# Mutations in a minibinder against a methylated-DNA-[protein]-cysteine S-methyltransferase DNA binding domain-containing protein

Target sequence: MSTPELERKVLFFLKIMPKGKVATYKSVGNRFGLHPRVIGLIMKRNKHPELYPCFKVVKSDGEVGGYSGPGGVRRKVELLRKDGVEFKRRINLKRYLWG

Starting binder sequence: MKEFAEKVLELLGGEVYAEYDNDPFTSAKQIFQFIEVAVLEMGISEEKIEELIKIAKEYLNSSGVSEENRKDAKKIIKFLEEELEKRRAAQ

Computed backbone of the complex, before any changes:
């Protein structure tokens, strides 16, 4: 399977993720056989964050990470909290990691 | 392999480095996947594609490269050369 085909599958995976759950760049990468940095590029490239919620992909140490959507990282934090993910600085992955 | 990965990241991905998990690349296959997304989806310049070819050829000619990494480095070069040819034909 080509990397562009895997990109489409990665974006669909975000769409079906339950409310109040997150993934990490590493966990998504492991699921699709892609390096976590490749997942990062796919998230940055995402033209439809309203359909494919890339705000739900965070770092494996629980840090929020980057966000290319309008409003930057501050907006990503807001979206995570609206989705029901509670945290101060680091997200508790034992509680919130899906998959 | 470390030097190859670092040159590719410096060229293509340096500004996004802190935003993702910082795992090192451990194979030319991983670097190929990274290059594919960058070239096809992020619109990198022909000059950067030429630099990537140079970096990949340098790696291919270095010592200690496994047969699998040689194979994937050759795939990287082929992909990049075909992409340049496509872009130049479209001008």
């Amino acid at each position: 399977m080509s990397t562009p085909e895997l990109e489409r599958k990665v974006l669909f995976f975000l769409k079906i993720m339950p409310k109040g759950k997150v993934a990490t760049y590493k966990s998504v990468g492991n699921r699709f056989g892609l390096h976590p940095r490749v997942i990062g590029l796919i998230m940055k490239r995402n033209k439809h964050p309203e359909l494919y919620p890339c705000f739900k992909v965070v770092k494996s140490d629980g840090e929020v990470g980057g966000y290319s959507g309008p409003g930057g990282v501050r907006r990503k934090v807001e979206l995570l909290r609206k989705d029901g993910v509670e945290f101060k600085r680091r997200i508790n992955l034992k509680r919130y990691l899906w998959g | 392999m470390k030097e190859f990965a670092e040159k590719v990241l410096e060229l293509l991905g340096g500004e996004v480095y802190a935003e993702y998990d910082n795992d090192p690349f451990t194979s030319a296959k991983q670097i190929f996947q990274f290059i594919e997304v960058a070239v096809l989806e992020m619109g990198i310049s022909e000059e950067k594609i030429e630099e990537l070819i140079k970096i990949a050829k340098e790696y291919l000619n270095s010592s200690g490269v496994s047969e699998e990494n040689r194979k994937d480095a050759k795939k990287i070069i082929k992909f990049l050369e075909e992409e340049l040819e496509k872009r130049r034909a479209a001008q």

All structures and outcomes described here are computed by a structural model and, though plausible, have not been confirmed by measurement.

## Met42 to Phe

Binder Met42 lies in a loop, against target Leu41 and Lys44. With Phe in its place, predicted binding is stronger, and this variant becomes the working design. The ring keeps both contacts and adds target Arg45, so broader coverage may explain the gain. Elsewhere, binder Glu15 loses its salt bridge to target Lys44, while binder Tyr17 and Ala18 join the interface.

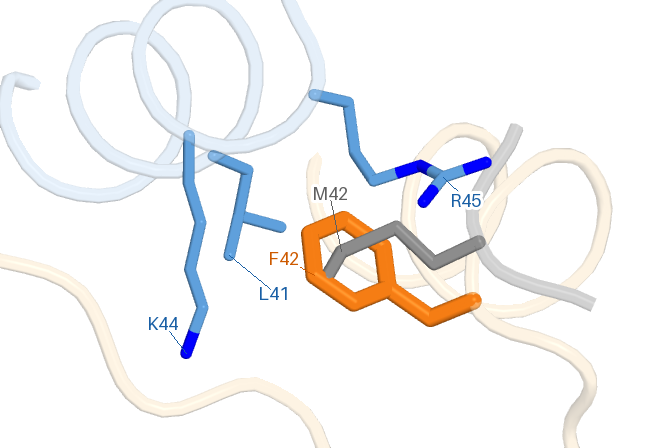
Met42 to Phe, with the old side chain in gray, the new one in orange, and target Leu41, Lys44 and Arg45 in blue. In every panel, a dashed line is a polar contact in that particular model; the description keeps to bonds found in a majority of the models.

## Val37 to Phe

Val37, in the binder's second helix, rests on target Leu41. Mutation to Phe is expected to reduce affinity, so Val stays. The ring reaches target Thr3, Glu7, Val38 and Ile42 but leaves Leu41, and binder Ala18 loses contact with target Gly40 and Leu41. The extra bulk may disturb how the binder sits.

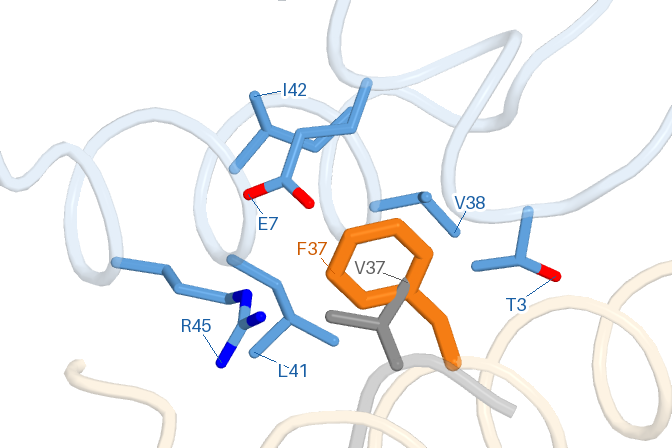
Val37 to Phe, among target Thr3, Glu7, Val38, Leu41, Ile42 and Arg45.

## Asp23 to His

The binder's loop residue Asp23 forms a salt bridge with target Lys26, touches Pro36 and hydrogen-bonds through its backbone to His35. Predicted binding is much weaker with His, and the mutation is dropped. His still touches target Lys26 and Pro36, and its backbone bonds to both His35 and Arg37. The salt bridge is gone, however, which suggests that charge matters here.

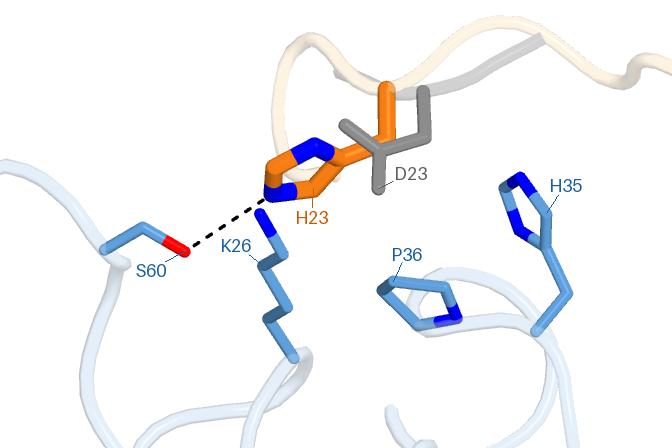
Asp23 to His, beside target Lys26, His35, Pro36 and Ser60.

## Phe25 to Ala

In the same binder loop, Phe25 lies against target His35 and Arg37. Trimming it to Ala is expected to reduce affinity sharply, and Phe is retained. The model cannot place this variant reliably. A methyl group probably cannot replace the broad face that an aromatic ring offers to the flat groups of histidine and arginine.

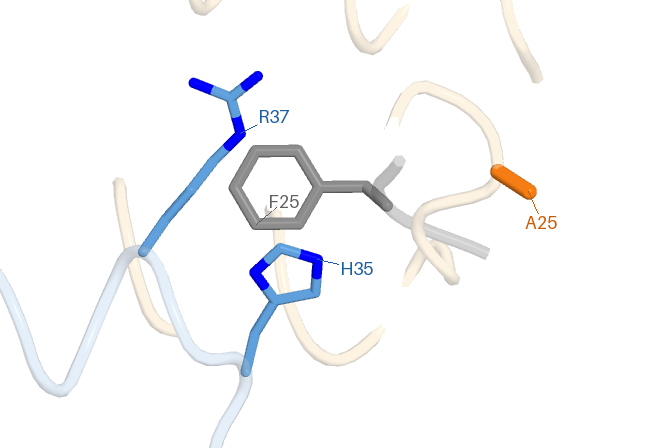
Phe25 to Ala, with the variant laid onto the earlier design's pose near target His35 and Arg37.

## Asp23 to Asn

This trial replaces binder Asp23, the salt-bridge partner of target Lys26, with Asn. Predicted binding is far weaker, leaving the working design unchanged. No dependable bound arrangement emerges. Because Asn is nearly the size of Asp but neutral, the result supports the inference that this position needs a negative charge.

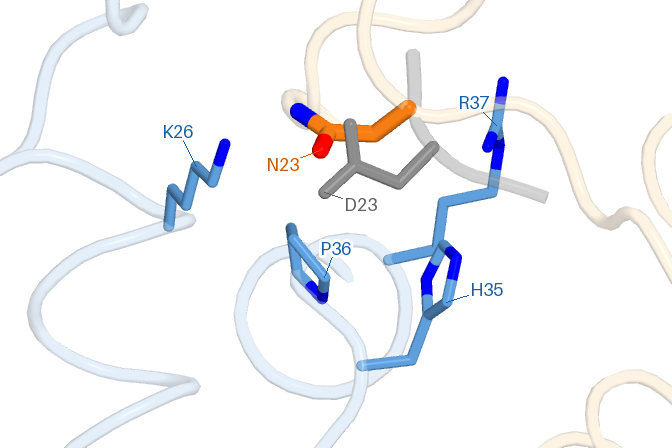
Asp23 to Asn, with target Lys26, His35, Pro36 and Arg37.

## Phe34 to Glu

From the binder's second helix, Phe34 presses against target Arg37, Val38 and Leu41. Glu at this position is expected to reduce affinity greatly and is not kept. The variant's placement is uncertain. Although Glu could in principle pair with the arginine, losing the ring and bringing a charge against two hydrophobic residues probably costs more.

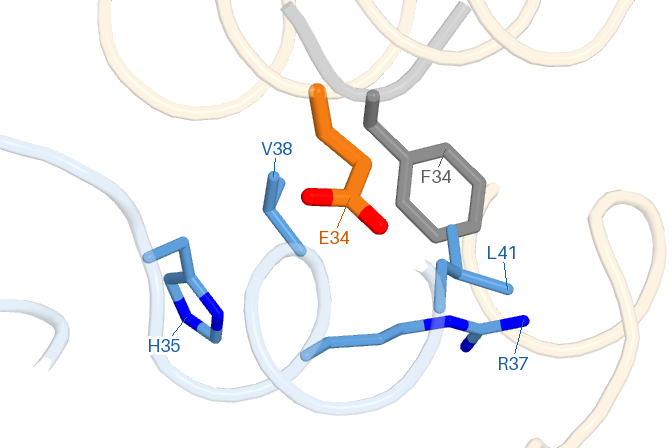
Phe34 to Glu, near target His35, Arg37, Val38 and Leu41.

## Leu9 to Phe

Leu9, in the binder's first helix, touches target Arg37. When it becomes Phe, predicted binding is weaker, so Leu remains. The ring meets the same arginine and finds no new partner. Binder Ala18 and Asp21 lose contact with target Lys44 and Lys26, respectively, while binder Tyr20 gains target Tyr25. Accommodating the ring may shift the loop unfavorably.

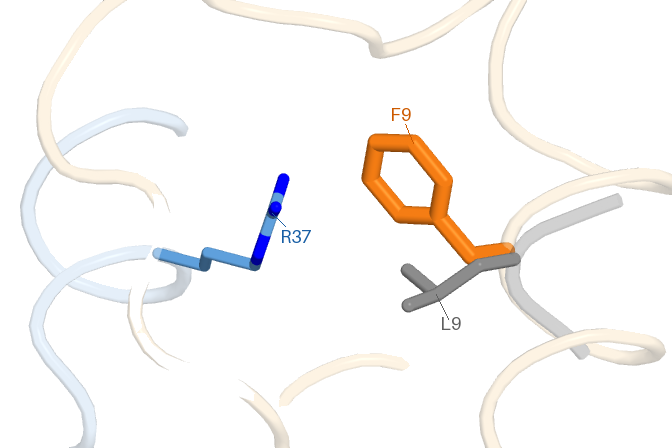
Leu9 to Phe, next to target Arg37.

## Gln33 to Arg

Gln33 sits in the binder's second helix, against target Leu34. Mutation to Arg makes predicted binding much weaker and is discarded. There is no trustworthy model of the new contacts. One possibility is that a long, positive side chain is poorly tolerated near a target surface that already carries Lys26 and Arg37.

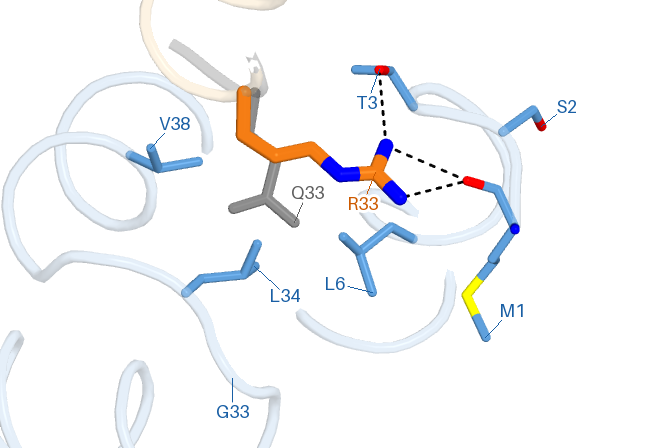
Gln33 to Arg, with nearby target residues including Thr3, Leu6, Gly33, Leu34 and Val38.

## Val37 to Asn

Here binder Val37, which contacts target Leu41, becomes the polar Asn. A large reduction in affinity is expected, and Val is kept. The model does not settle on a bound position. An amide is probably a poor partner for the hydrophobic leucine, and Asn also tends to destabilize helices.

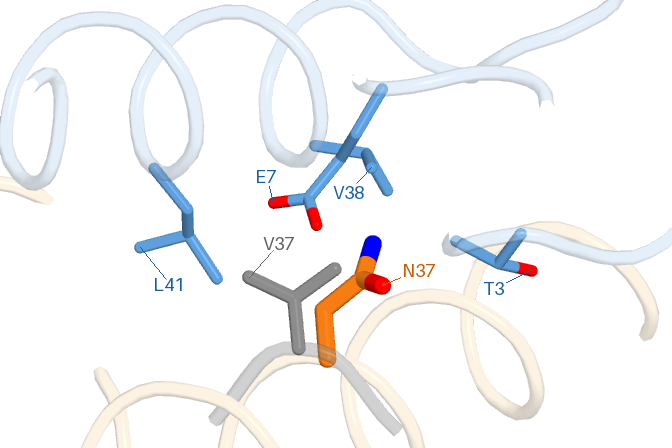
Val37 to Asn, with the variant laid onto the earlier design's pose beside target Thr3, Glu7, Val38 and Leu41.

## Asp23 to Glu

Binder Asp23, in contact with target Lys26, His35 and Pro36, is lengthened by one methylene group to Glu. The mutation is expected to enhance affinity and joins Phe42 in the working design. Glu preserves all these contacts, including the salt bridge. Binder Gln33 gains a hydrogen bond to the backbone of target Gly33, and binder Asp21 and Glu36 pick up target Pro36 and Thr3, respectively. The longer reach may maintain the charge pair while letting the binder settle more closely.

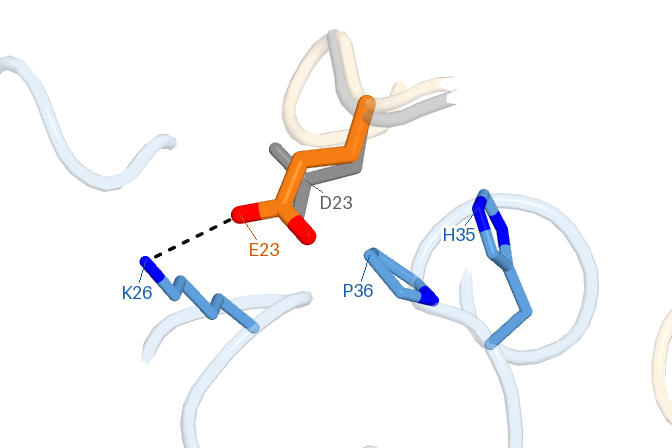
Asp23 to Glu, alongside target Lys26, His35 and Pro36.

## Phe42 to Leu

Binder Phe42 covers target Leu41, Lys44 and Arg45. With Leu there, predicted binding is far weaker, so the working design keeps Phe. The resulting complex is too uncertain to interpret. Since Met, Phe and Leu are all hydrophobic, shape probably separates them, with the short, branched Leu less able to span this patch.

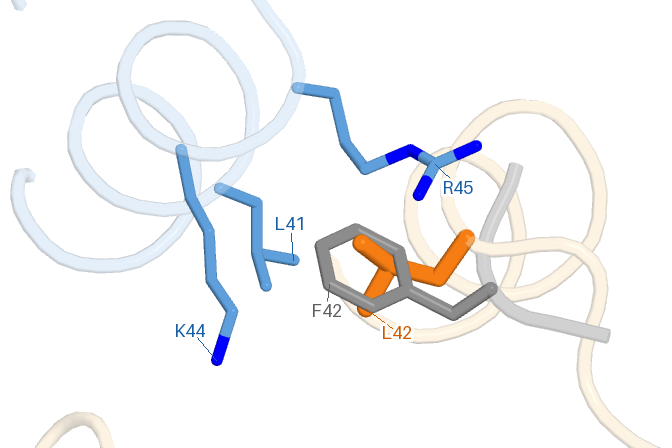
Phe42 to Leu, with target Leu41, Lys44 and Arg45.

## Val37 to Phe, with Glu23 present

Binder Val37, still resting on target Leu41, is changed to Phe in the design that now carries Glu23. This is expected to reduce affinity and is not adopted. This time the ring retains target Leu41 while adding Thr3, Glu7, Ile42 and Arg45, so loss of Leu41 cannot be the general explanation. Binder Glu36 no longer lies against target Thr3, which may reflect crowding.

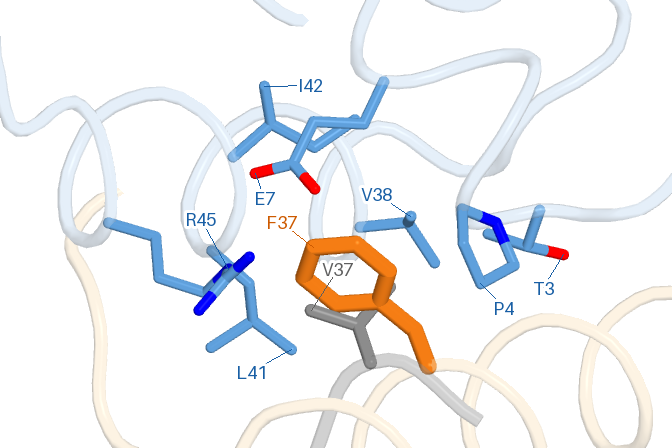
Val37 to Phe, surrounded by target Thr3, Pro4, Glu7, Val38, Leu41, Ile42 and Arg45.

## Phe34 to Tyr

Mutation to Tyr adds a hydroxyl group to binder Phe34, whose ring touches target Arg37, Val38 and Leu41. Predicted binding is stronger, and Tyr34 is carried forward. It stays against target Arg37 and Leu41, loses Val38 and shows no new hydrogen bond. The contacts therefore do not explain the gain.

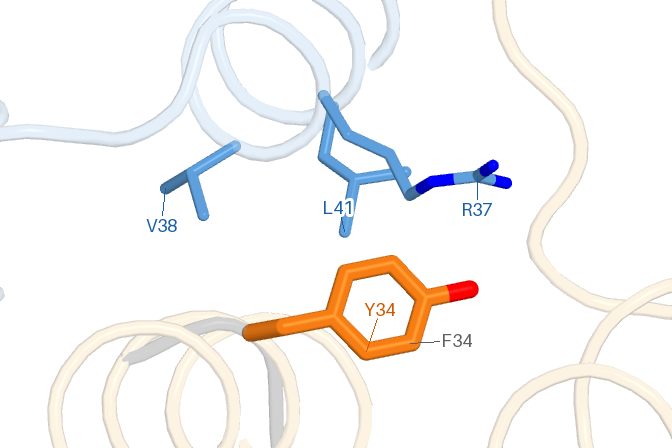
Phe34 to Tyr, beside target Arg37, Val38 and Leu41.

## Val37 to Phe, with Glu23 and Tyr34 present

With Tyr34 now one helical turn away, binder Val37 is again replaced by Phe at its contact with target Leu41. Predicted binding becomes much weaker, and Val stays. The ring touches target Thr3, Pro4, Glu7, Leu41, Ile42 and Arg45. Binder Glu36 and Leu40 also meet target Pro4, but binder Phe42 loses target Lys44. Despite the added contacts, the bulky ring probably unsettles the fit of the helix.

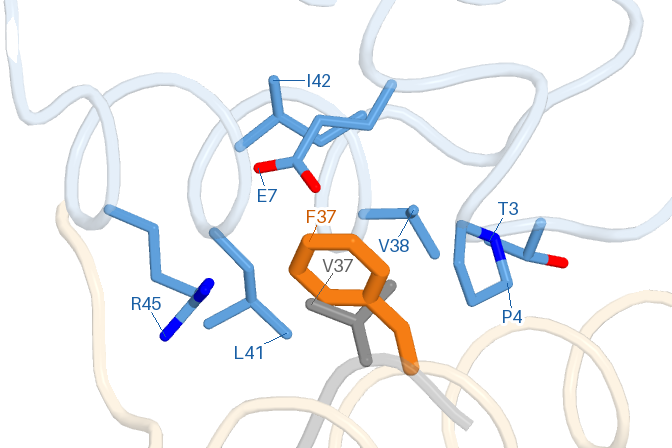
Val37 to Phe, shown with target Thr3, Pro4, Glu7, Val38, Leu41, Ile42 and Arg45.

## Ala18 to Glu

Ala18, in a binder loop, nestles against target Gly40, Leu41 and Lys44. Substituting Glu is expected to reduce affinity, so Ala is retained. Glu leaves that patch and instead makes a backbone hydrogen bond to target Lys59. Binder Val16 loses target Leu41, and binder Tyr20 trades its hydrogen bond to target Arg37 for one to the Gly40 backbone. The loop appears to rearrange around a side chain too large for the site.

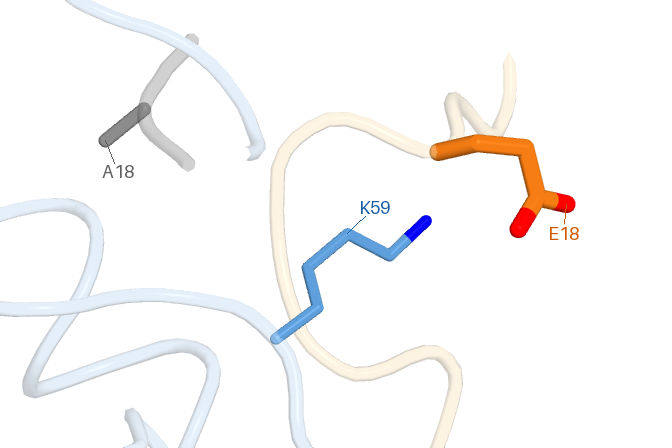
Ala18 to Glu near target Lys59, with the old binder laid onto the new pose.

## Ala18 to Val

Val offers a smaller, nonpolar enlargement of binder Ala18 against target Gly40, Leu41 and Lys44. Predicted binding is weaker, and the working design stands. Val only grazes target Arg37 and Lys59. Binder Glu19 loses target Gly65 and Gly66, and binder Tyr20 loses its hydrogen bond to target Arg37. As both charged and nonpolar replacements leave the patch, size is the likely constraint.

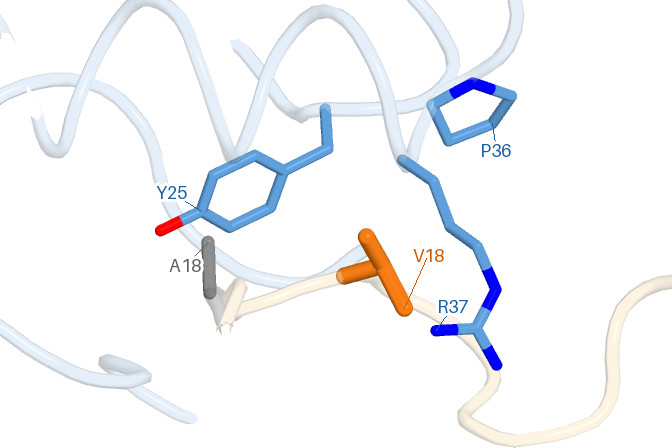
Ala18 to Val near target Tyr25, Pro36 and Arg37, with the old binder laid onto the new pose.

## Pro24 to His

The backbone of binder loop residue Pro24 hydrogen-bonds to target His35. Changing the proline to His is expected to reduce affinity, and the mutation is set aside. The hydrogen bond persists, so the contacts offer no explanation. Proline's rigidity may help hold its binder neighbors, Glu23 and Phe25, in position.

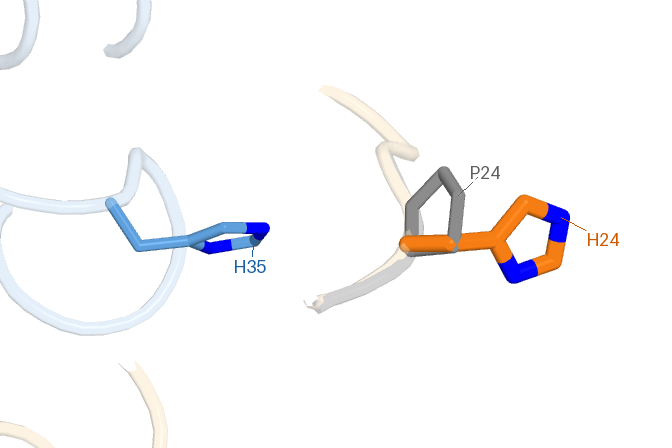
Pro24 to His, next to target His35.

## The resulting design

The best design combines Met42 to Phe, Asp23 to Glu and Phe34 to Tyr. Its predicted binding is much stronger than that of the starting design, and its interface is modelled with confidence.

Final binder sequence: MKEFAEKVLELLGGEVYAEYDNEPFTSAKQIFQYIEVAVLEFGISEEKIEELIKIAKEYLNSSGVSEENRKDAKKIIKFLEEELEKRRAAQ

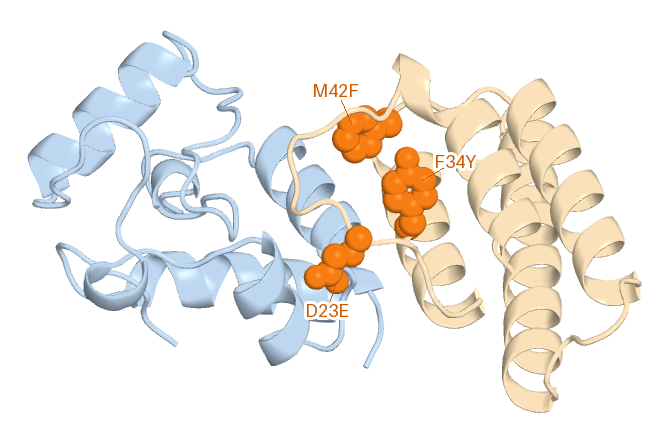
The whole final complex, with the target in pale blue, the binder in pale orange and the side chains that differ from the start as orange spheres.

## What the predictions favor against this target

The predictions favor an acidic side chain at binder position 23, preferably Glu, opposite target Lys26. They also favor aromatic rings at three binder positions: Phe25 against target His35 and Arg37, Tyr34 against target Arg37 and Leu41, and Phe42 across target Leu41, Lys44 and Arg45. Binder Asp21 hydrogen-bonds to target Tyr25, Lys26 and Ser60 in the model, although no trial tests its importance.

Other binder positions appear to need a close fit: a small Ala at 18, a compact hydrophobic Val at 37, Leu rather than Phe at 9, and Pro rather than His at 24. The changes to avoid are neutralizing position 23, removing any of the three rings, placing Arg at 33 or Asn at 37, and enlarging 18 or 37, even when the larger residue touches more of the target.